Reviewing a minibinder against a Powellomycetaceae CaMKII association-domain protein

The target is a calcium/calmodulin-dependent protein kinase II association-domain domain-containing protein from Powellomycetaceae, and the sequence shown may be one domain of it.

Target sequence: MPPLPSIFTDTKTEKVLIDLTAQLLQSIAHGDWDTYARLCSHDVTAFEPEAGEHQVQGLDFHKFFFDLDKSQSSPPPPYEDSTTGVSPALPPPTTTLVSPHVRFLSSDRTSALITYVRLVQRATPTGGVTIKNSQETRVWEWEKKDSAWKCVHVHRSNVNVPVPAVVQPAKKCPCKAKL

Starting minibinder, 72 residues: MSPPTFNEAARRLVELAKNPKVLQLFVDLYYSPFDDEEIREALEEFFEENGFDDPEDLDILFFFVVILKRRR

The two are predicted to dock like this:
Amino acid sequence: MPPLPSIFTDTKTEKVLIDLTAQLLQSIAHGDWDTYARLCSHDVTAFEPEAGEHQVQGLDFHKFFFDLDKSQSSPPPPYEDSTTGVSPALPPPTTTLVSPHVRFLSSDRTSALITYVRLVQRATPTGGVTIKNSQETRVWEWEKKDSAWKCVHVHRSNVNVPVPAVVQPAKKCPCKAKL
Amino acid sequence: MSPPTFNEAARRLVELAKNPKVLQLFVDLYYSPFDDEEIREALEEFFEENGFDDPEDLDILFFFVVILKRRR
């Protein structure tokens, strides 16, 4: 196996991988399928919360999500008078790559693990902001054929699944029975 | 006869969604407040109205609408 050129230092390659991961996350935020697909191996594997217990293989399911997000801009507004029936397009979400850490998995630095928290901030139609994060692990491999790094695996966990903070007991209201 | 694996079903879903009416129905159901029974009924009605008759395709669409709504 030929070594990578000696001009790559640990610090430079780490910065490249952080930048590529940021570009990949930005492609998701902006619905940029061409960039996303270019950064991924054709046989990428993924654990995504959207697939439940299943490992996703290849890019087909990822493409469907990009198409689904493009179609979201057309849900009919709630029925109302004509002056409030037109919703302005919401901006794309803001994505932040938090606390990235890169570890090389091979001595020739052609395989690497990056771990981080992905923070996603979305505007809502009511003027608020939702904040979701996920812990993410990606594996990047240098693909000699394309002379490019490719994401070959992602594991994403979702830590902001809504769970009621306190389960309130269902109590009958006694005010209806006081007569 | 084996049901499709997750990835076989995902590939079929992508193919089905090339039809804009199917994709729009999926989007409408995904963002709807419908429960599972209402989703199945809507899919059955759509299939009948539009001449789709493959029960596996209906099962695939139902599976993905439900699984994705739960993860929203």
């Amino acid at each position: 196996m030929p070594p990578l050129p000696s001009i790559f230092t640990d610090t430079k390659t780490e910065k490249v991988l952080i930048d590529l991961t940021a570009q990949l996350l930005q492609s998701i935020a902006h619905g940029d399928w061409d960039t996303y697909a270019r950064l991924c191996s054709h046989d990428v594997t993924a654990f995504e919360p959207e697939a439940g217990e299943h490992q996703v293989q290849g890019l087909d399911f990822h493409k469907f999500f990009f198409d689904l997000d493009k179609s979201q801009s057309s849900p009919p507004p709630p029925y109302e008078d004509s002056t409030t029936g037109v919703s302005p397009a919401l901006p794309p979400p803001t994505t932040t790559l938090v606390s990235p850490h890169v570890r090389f998995l091979s001595s020739d630095r052609t395989s690497a693990l990056i771990t981080y928290v992905r923070l996603v901030q979305r505007a809502t139609p009511t003027g608020g902001v939702t904040i979701k994060n996920s812990q993410e692990t990606r594996v990047w491999e240098w693909e000699k054929k394309d002379s490019a790094w490719k994401c070959v695996h992602v594991h994403r966990s979702n830590v902001n699944v809504p769970v009621p903070a306190v389960v309130q007991p269902a109590k009958k209201c006694p005010c209806k029975a006081k007569l | 006869m084996s049901p499709p694996t997750f990835n076989e079903a995902a590939r079929r879903l992508v193919e089905l969604a090339k039809n804009p009416k199917v994709l729009q129905l999926f989007v409408d159901l995904y963002y709807s407040p419908f429960d599972d029974e209402e989703i199945r009924e809507a899919l059955e009605e759509f299939f009948e109205e539009n001449g789709f008759d493959d029960p596996e395709d209906l099962d695939i669409l139902f599976f993905f609408v439900v699984i994705l709504k739960r993860r929203r």

All structures and binding effects described here are inferred by computation rather than observed in an experiment.

Round 1 makes the replacement I67F in helix 4 of the starting binder, and predicted affinity rises. The isoleucine only grazes target E50, A51, G52 and H54, whereas the phenylalanine rests against A51 and H54. A longer, flat side chain probably reaches a surface that the branched one cannot cover, and both the alanine methyl and the histidine ring are suitable partners for it. The binder also resettles: its N7 gains target V56 as its F6 lets go of that residue, and its L68 trades target E50 for target F64. The I67F variant becomes the working design.

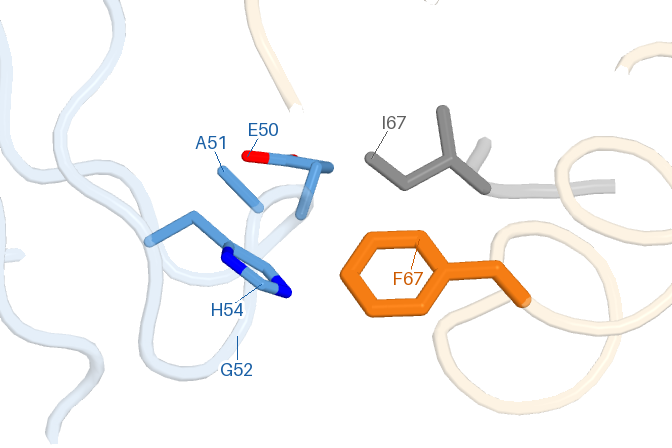
I67F is shown with the old side chain in gray, the new one in orange, and target E50, A51, G52 and H54 in blue. Dashes in these pictures mark polar contacts in a single prediction; some don't hold up in repeat predictions, and the text doesn't count them.

Round 2 combines N7D in binder helix 1 with F64H in helix 4, and the variant ranks far lower. In the working design, binder N7 hydrogen-bonds to the backbone of target Q55 and Q57, and binder F64 lies against target F61. The variant cannot be placed reliably on the target, so its contacts are unknown. Aspartate lacks the amide's ability to donate a hydrogen bond, and histidine is a more polar neighbor for an aromatic ring, so either change or both could be responsible. Neither is kept.

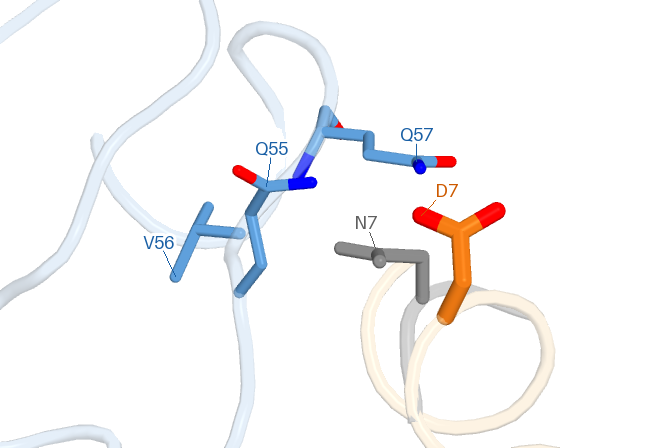
N7D appears beside target Q55, V56 and Q57, with the variant superimposed on the earlier design's pose.

Round 3 tries E37H in binder helix 3, and computed binding stays about level. Neither the glutamate nor the histidine engages the target consistently, which may be why removing the charge matters so little. The hydrogen bond from binder Y31 to target Q72 disappears without an evident cost, a hint that it is dispensable. The working design retains E37.

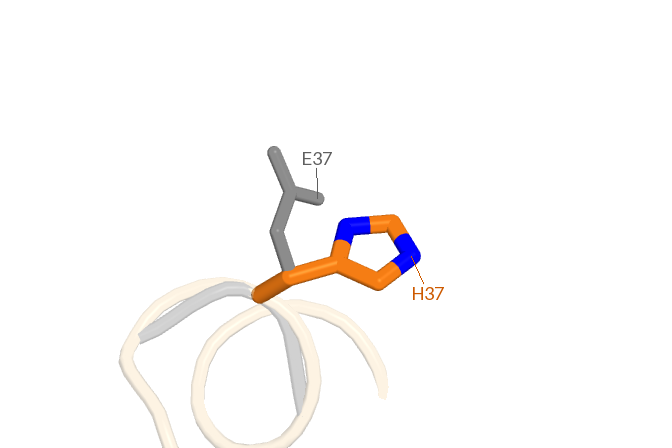
E37H is shown with the old binder laid onto the new pose and no target residue near enough to draw.

Round 4 introduces R71Y near the end of binder helix 4, a replacement predicted to be harmful. Arginine and tyrosine both lie against target E50 and G52, although the binder sits somewhat differently, so the contacts alone do not explain the loss. One possibility is that a flexible, positive side chain suits the neighborhood of acidic E50 better than a neutral ring does, even without a salt bridge to it. R71 stays.

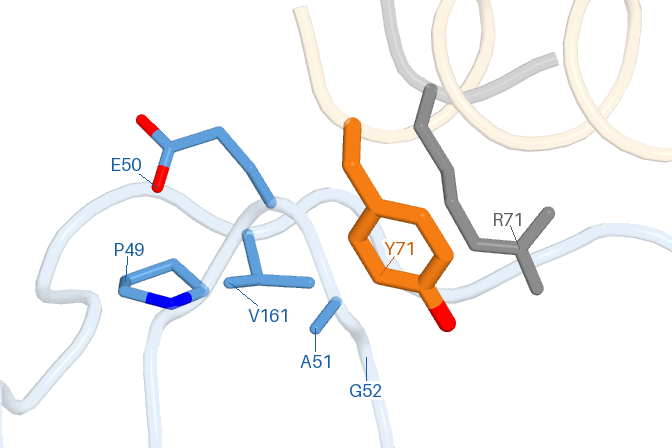
R71Y is drawn with target P49, E50, A51, G52 and V161.

Round 5 places A10V in binder helix 1, and computed binding goes up sharply. The alanine touches target F61, while the valine reaches both F61 and D60. Its extra methyl groups plausibly fill space left open against this target helix and bury more nonpolar surface. As the binder adjusts, its V27 and Y31 come against target L68, its V27 leaves target S71, and its F64 leaves target F61. Some of the gain may therefore come from a better seating of the whole binder. A10V joins I67F in the working design.

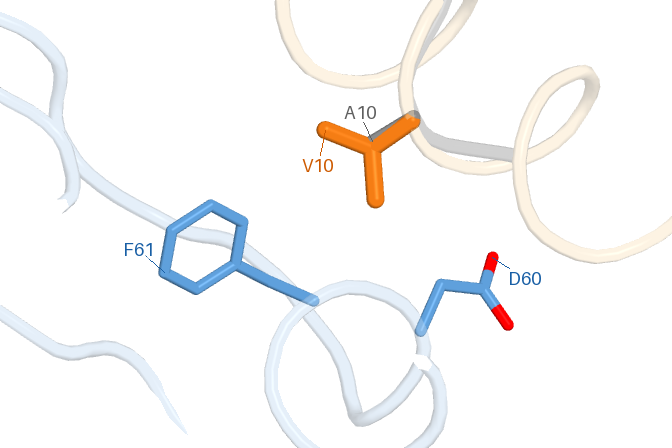
A10V is seen with target D60 and F61, with the old binder superimposed on the new pose.

Round 6 tests F63Y in binder helix 4, and the ranking hardly moves. The phenylalanine has no lasting contact with the target, and the tyrosine merely brushes target H54. The added hydroxyl seems to reach the rim of the interface without finding a useful partner. It is not carried forward.

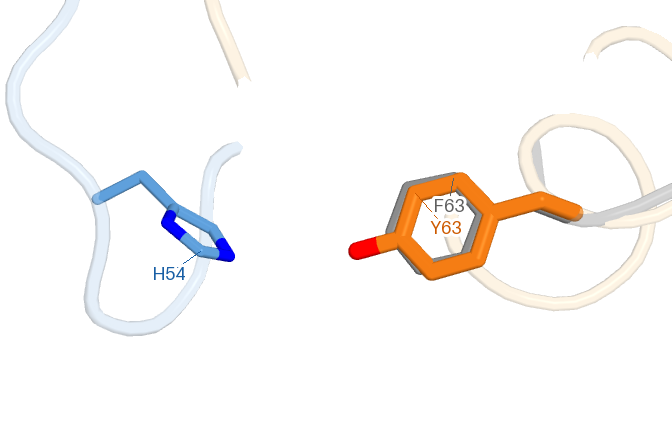
F63Y is shown next to target H54.

Round 7 makes N7Q in binder helix 1, and predicted affinity falls. Glutamine preserves the hydrogen bonds to the backbone of target Q55 and Q57 and still leans on Q57, but it loses the contact that asparagine makes with target V56. Backbone groups have little freedom to move toward a partner, so the extra methylene may let the amide bond only at the expense of a close fit. Having the same polar group is apparently not enough. The working design keeps N7.

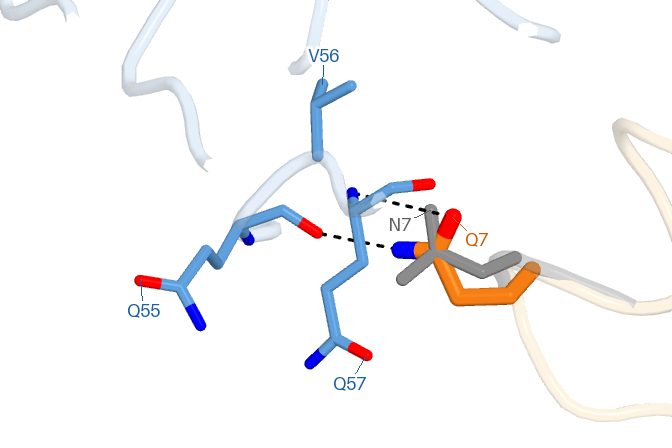
N7Q is drawn alongside target Q55, V56 and Q57.

Round 8 brings D36E into binder helix 3, and it is predicted to be harmless but no help. The replacement lengthens the side chain while preserving its charge, and neither version holds a contact with the target, so there is little reason to expect an effect. D36 remains.

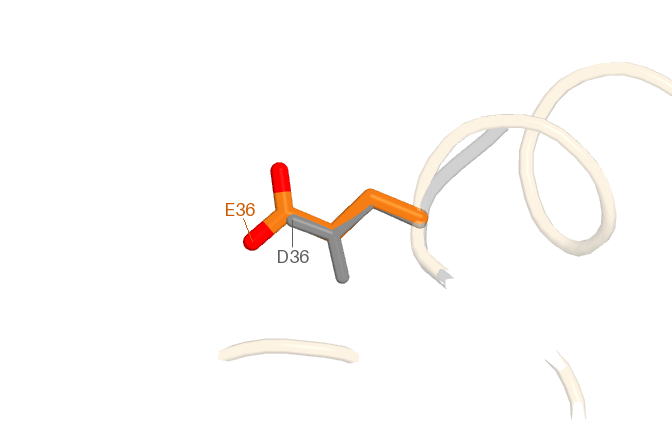
D36E appears with the old binder overlaid on the new pose and no target residue within drawing range.

Round 9 tries L13V in binder helix 1, and the result is far inferior by the score. Both residues touch target F64, and binder F64 even gains contacts with target F61 and F64, so the list of partners does not account for the drop. Valine is shorter than leucine and branches next to the backbone, which may leave the target ring less well covered and the helix less stable. The residue that serves well at position 10 does not transfer to this site, and L13 is retained.

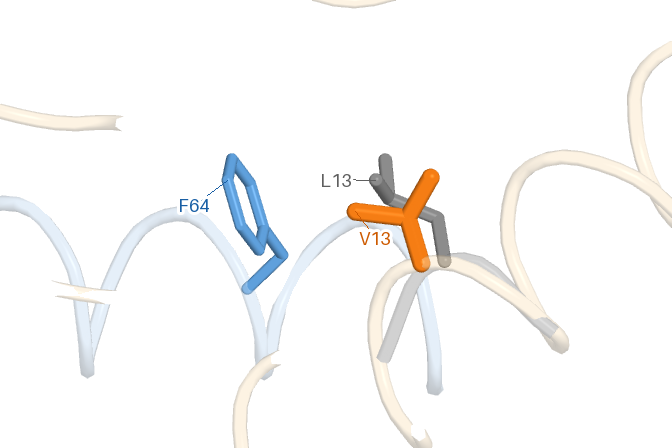
L13V is shown against target F64.

Round 10 pairs N7Q in binder helix 1 with V66E in helix 4, and computed binding goes down. The glutamine again bonds to the backbone of target Q55 and Q57 while giving up V56. Binder position 66 makes no regular contact as either valine or glutamate. The binder moves, and its R71 forms a salt bridge with target E53. Since N7Q alone is unfavorable in the same working design, it could explain this result, and neither V66E nor the new salt bridge rescues it. Both replacements are dropped.

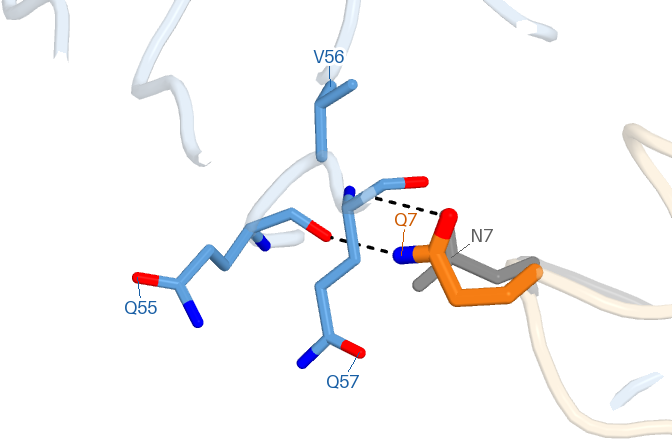
N7Q is seen with target Q55, V56 and Q57, with the old binder laid onto the new pose.

Round 11 puts P33Y in the loop after binder helix 2, and predicted affinity is essentially unchanged. Neither proline nor tyrosine settles against the target in this comparison. A large aromatic side chain presumably offers little unless it is held against a complementary surface. The working design keeps P33.

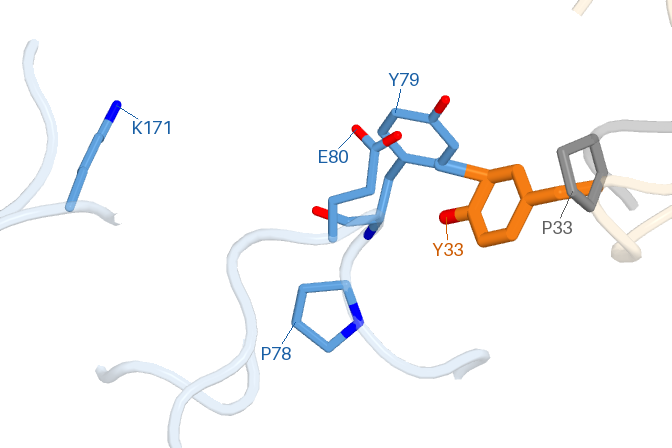
P33Y is drawn with target P78, Y79, E80 and K171.

Round 12 makes L13R in binder helix 1, which is predicted to be very harmful. Arginine still meets target F64, as leucine does, but the binder is displaced. Binder A17 loses target F64, binder L23 loses target S71 and binder F26 loses target L68, while binder Y30 picks up target F64. A long, charged side chain probably cannot be accommodated in this nonpolar patch without disturbing its neighbors. Taken with L13V, the result suggests that the position needs both the shape and the hydrophobicity of leucine, which stays.

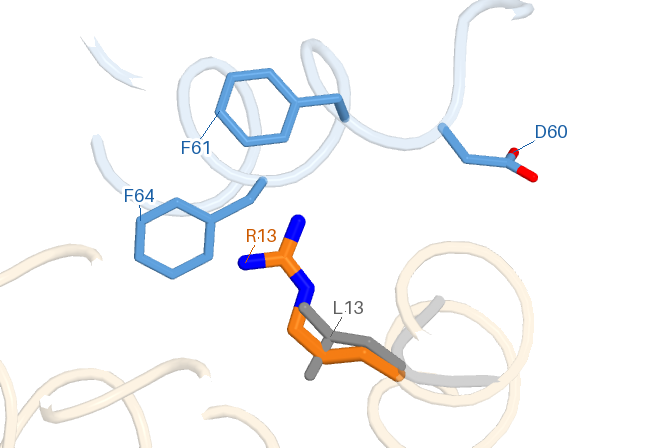
L13R appears with target D60, F61 and F64, with the old binder superimposed on the new pose.

Round 13 combines R11K in binder helix 1 with L68F in helix 4, and the variant ranks higher. Binder R11 forms a salt bridge with target D60, whereas the lysine touches D60 without one. At binder position 68, leucine and phenylalanine both contact target F61, F64 and F65, though the binder's placement changes. The new ring may fill this aromatic cluster more fully, or the lysine may allow helix 1 to sit more comfortably. Neither replacement is tested alone, so the credit belongs to the pair. Both enter the working design alongside I67F and A10V.

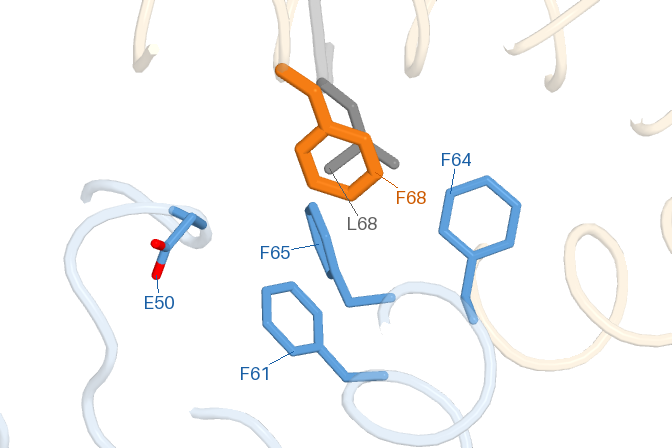
L68F is shown among target E50, F61, F64 and F65.

Round 14 tests F34L in the loop after binder helix 2, with no appreciable change in computed binding. The phenylalanine touches target C173, near the end of the target chain. With leucine that contact lapses and the binder repositions. The contact thus appears to contribute little, and the working design continues with F34.

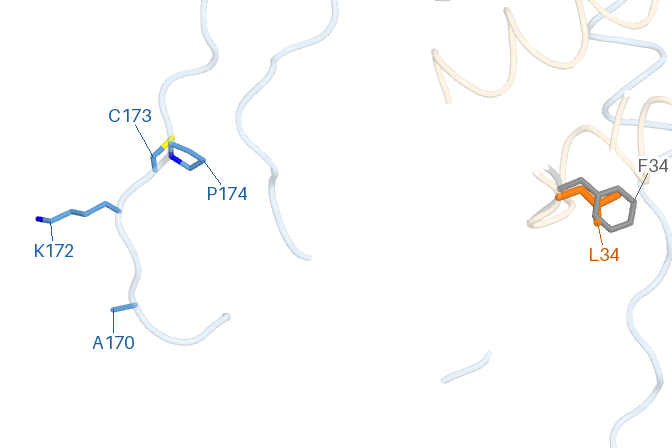
F34L is drawn with target A170, K172, C173 and P174.

Round 15 introduces Y30K in binder helix 2, and the variant is inferior by the score. The tyrosine lies against target L68, while the lysine finds no stable partner on the target. A broad ring can shield a leucine from water, whereas a charged, flexible side chain tends to favor solvent, which is a likely source of the loss. The binder moves and its R71 again forms a salt bridge with target E53, but as in round 10 this does not make up the difference. Y30 is kept.

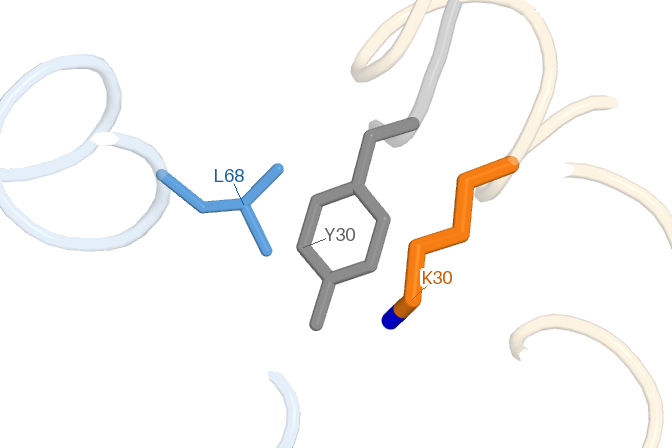
Y30K is shown beside target L68.

Round 16 pairs V27A in binder helix 2 with P33G in the following loop, and the variant ranks about even with the working design. Binder V27 contacts target L68, while the alanine contacts target Q72 instead. Binder P33, which in the current working design rests on target Q168, gives way to a glycine that only skims target K171. Elsewhere, binder L23 gains target L68 as binder F26 loses it, and binder F68 gains target E50. The contacts seem to be redistributed at little net cost, although opposing effects of the two replacements cannot be excluded. Neither is adopted.

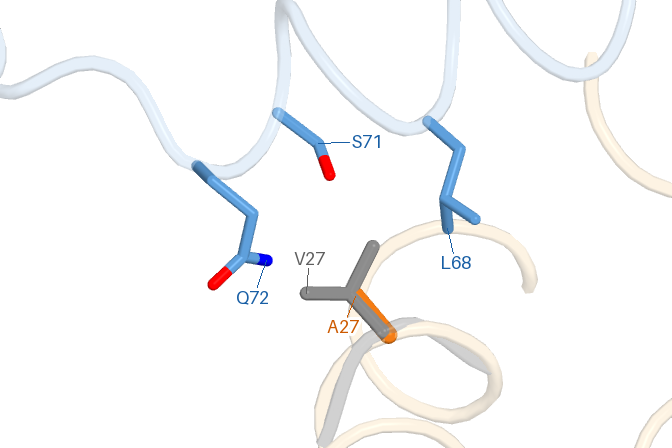
V27A is seen with target L68, S71 and Q72, with the old binder overlaid on the new pose.

Round 17 places L23K in binder helix 2, and predicted affinity falls steeply. The leucine lies against target D67 and S71. The lysine keeps D67 and hydrogen-bonds to its backbone, but it loses S71, the binder changes position, and binder V14 parts from target F64. Lysine beside an aspartate might look attractive, yet no salt bridge appears. The new hydrogen bond probably cannot repay the loss of leucine's fit and the cost of partly burying a charge. L23 remains.

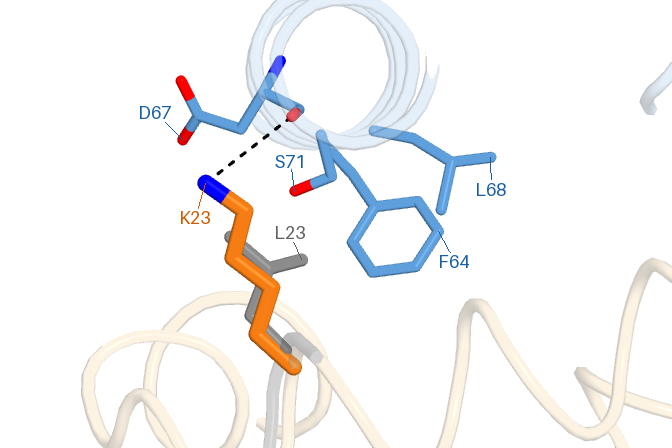
L23K is drawn with target F64, D67, L68 and S71.

The best design overall is the working design from round 13, carrying A10V, R11K, I67F and L68F. It ranks far higher than the starting binder, and its interface is predicted with confidence.

Final sequence: MSPPTFNEAVKRLVELAKNPKVLQLFVDLYYSPFDDEEIREALEEFFEENGFDDPEDLDILFFFVVFFKRRR

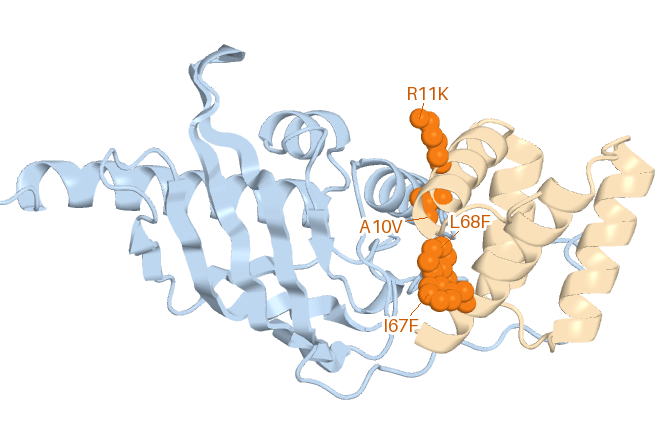
The whole final complex is shown with the target in pale blue, the binder in pale orange, and the side chains that differ from the start as orange spheres.

The predictions favor a binder that covers the target's helical patch of F61, F64, F65 and L68 with closely fitted nonpolar side chains. On binder helix 1, this means valine rather than alanine at position 10, against target D60 and F61, and leucine at position 13, against target F64. On helix 2, it means leucine at position 23, beside target D67 and S71, and tyrosine at position 30, over target L68. On helix 4, it means phenylalanine at position 68, within the target's aromatic cluster, though this is supported only in combination with lysine at binder position 11. Binder F6, V14, A17 and F26 also belong to the modelled nonpolar face, but their alternatives are untested.

Next to that patch, the predictions favor phenylalanine at binder position 67, against target A51 and H54, and the short amide of asparagine at position 7, bonded to the backbone of target Q55 and Q57. They also prefer arginine to tyrosine at binder position 71, near target E50 and G52. They argue against putting a positive charge at binder positions 13, 23 or 30, shortening position 13, or lengthening position 7, and they give no reason to trade a good nonpolar fit for a new hydrogen bond or salt bridge. The replacements tried at binder positions 33, 34, 36, 37 and 63, and at 27 as part of a pair, leave predicted binding about where it is, so the better prospects appear to lie in refining side-chain size and shape on and around the target's aromatic patch.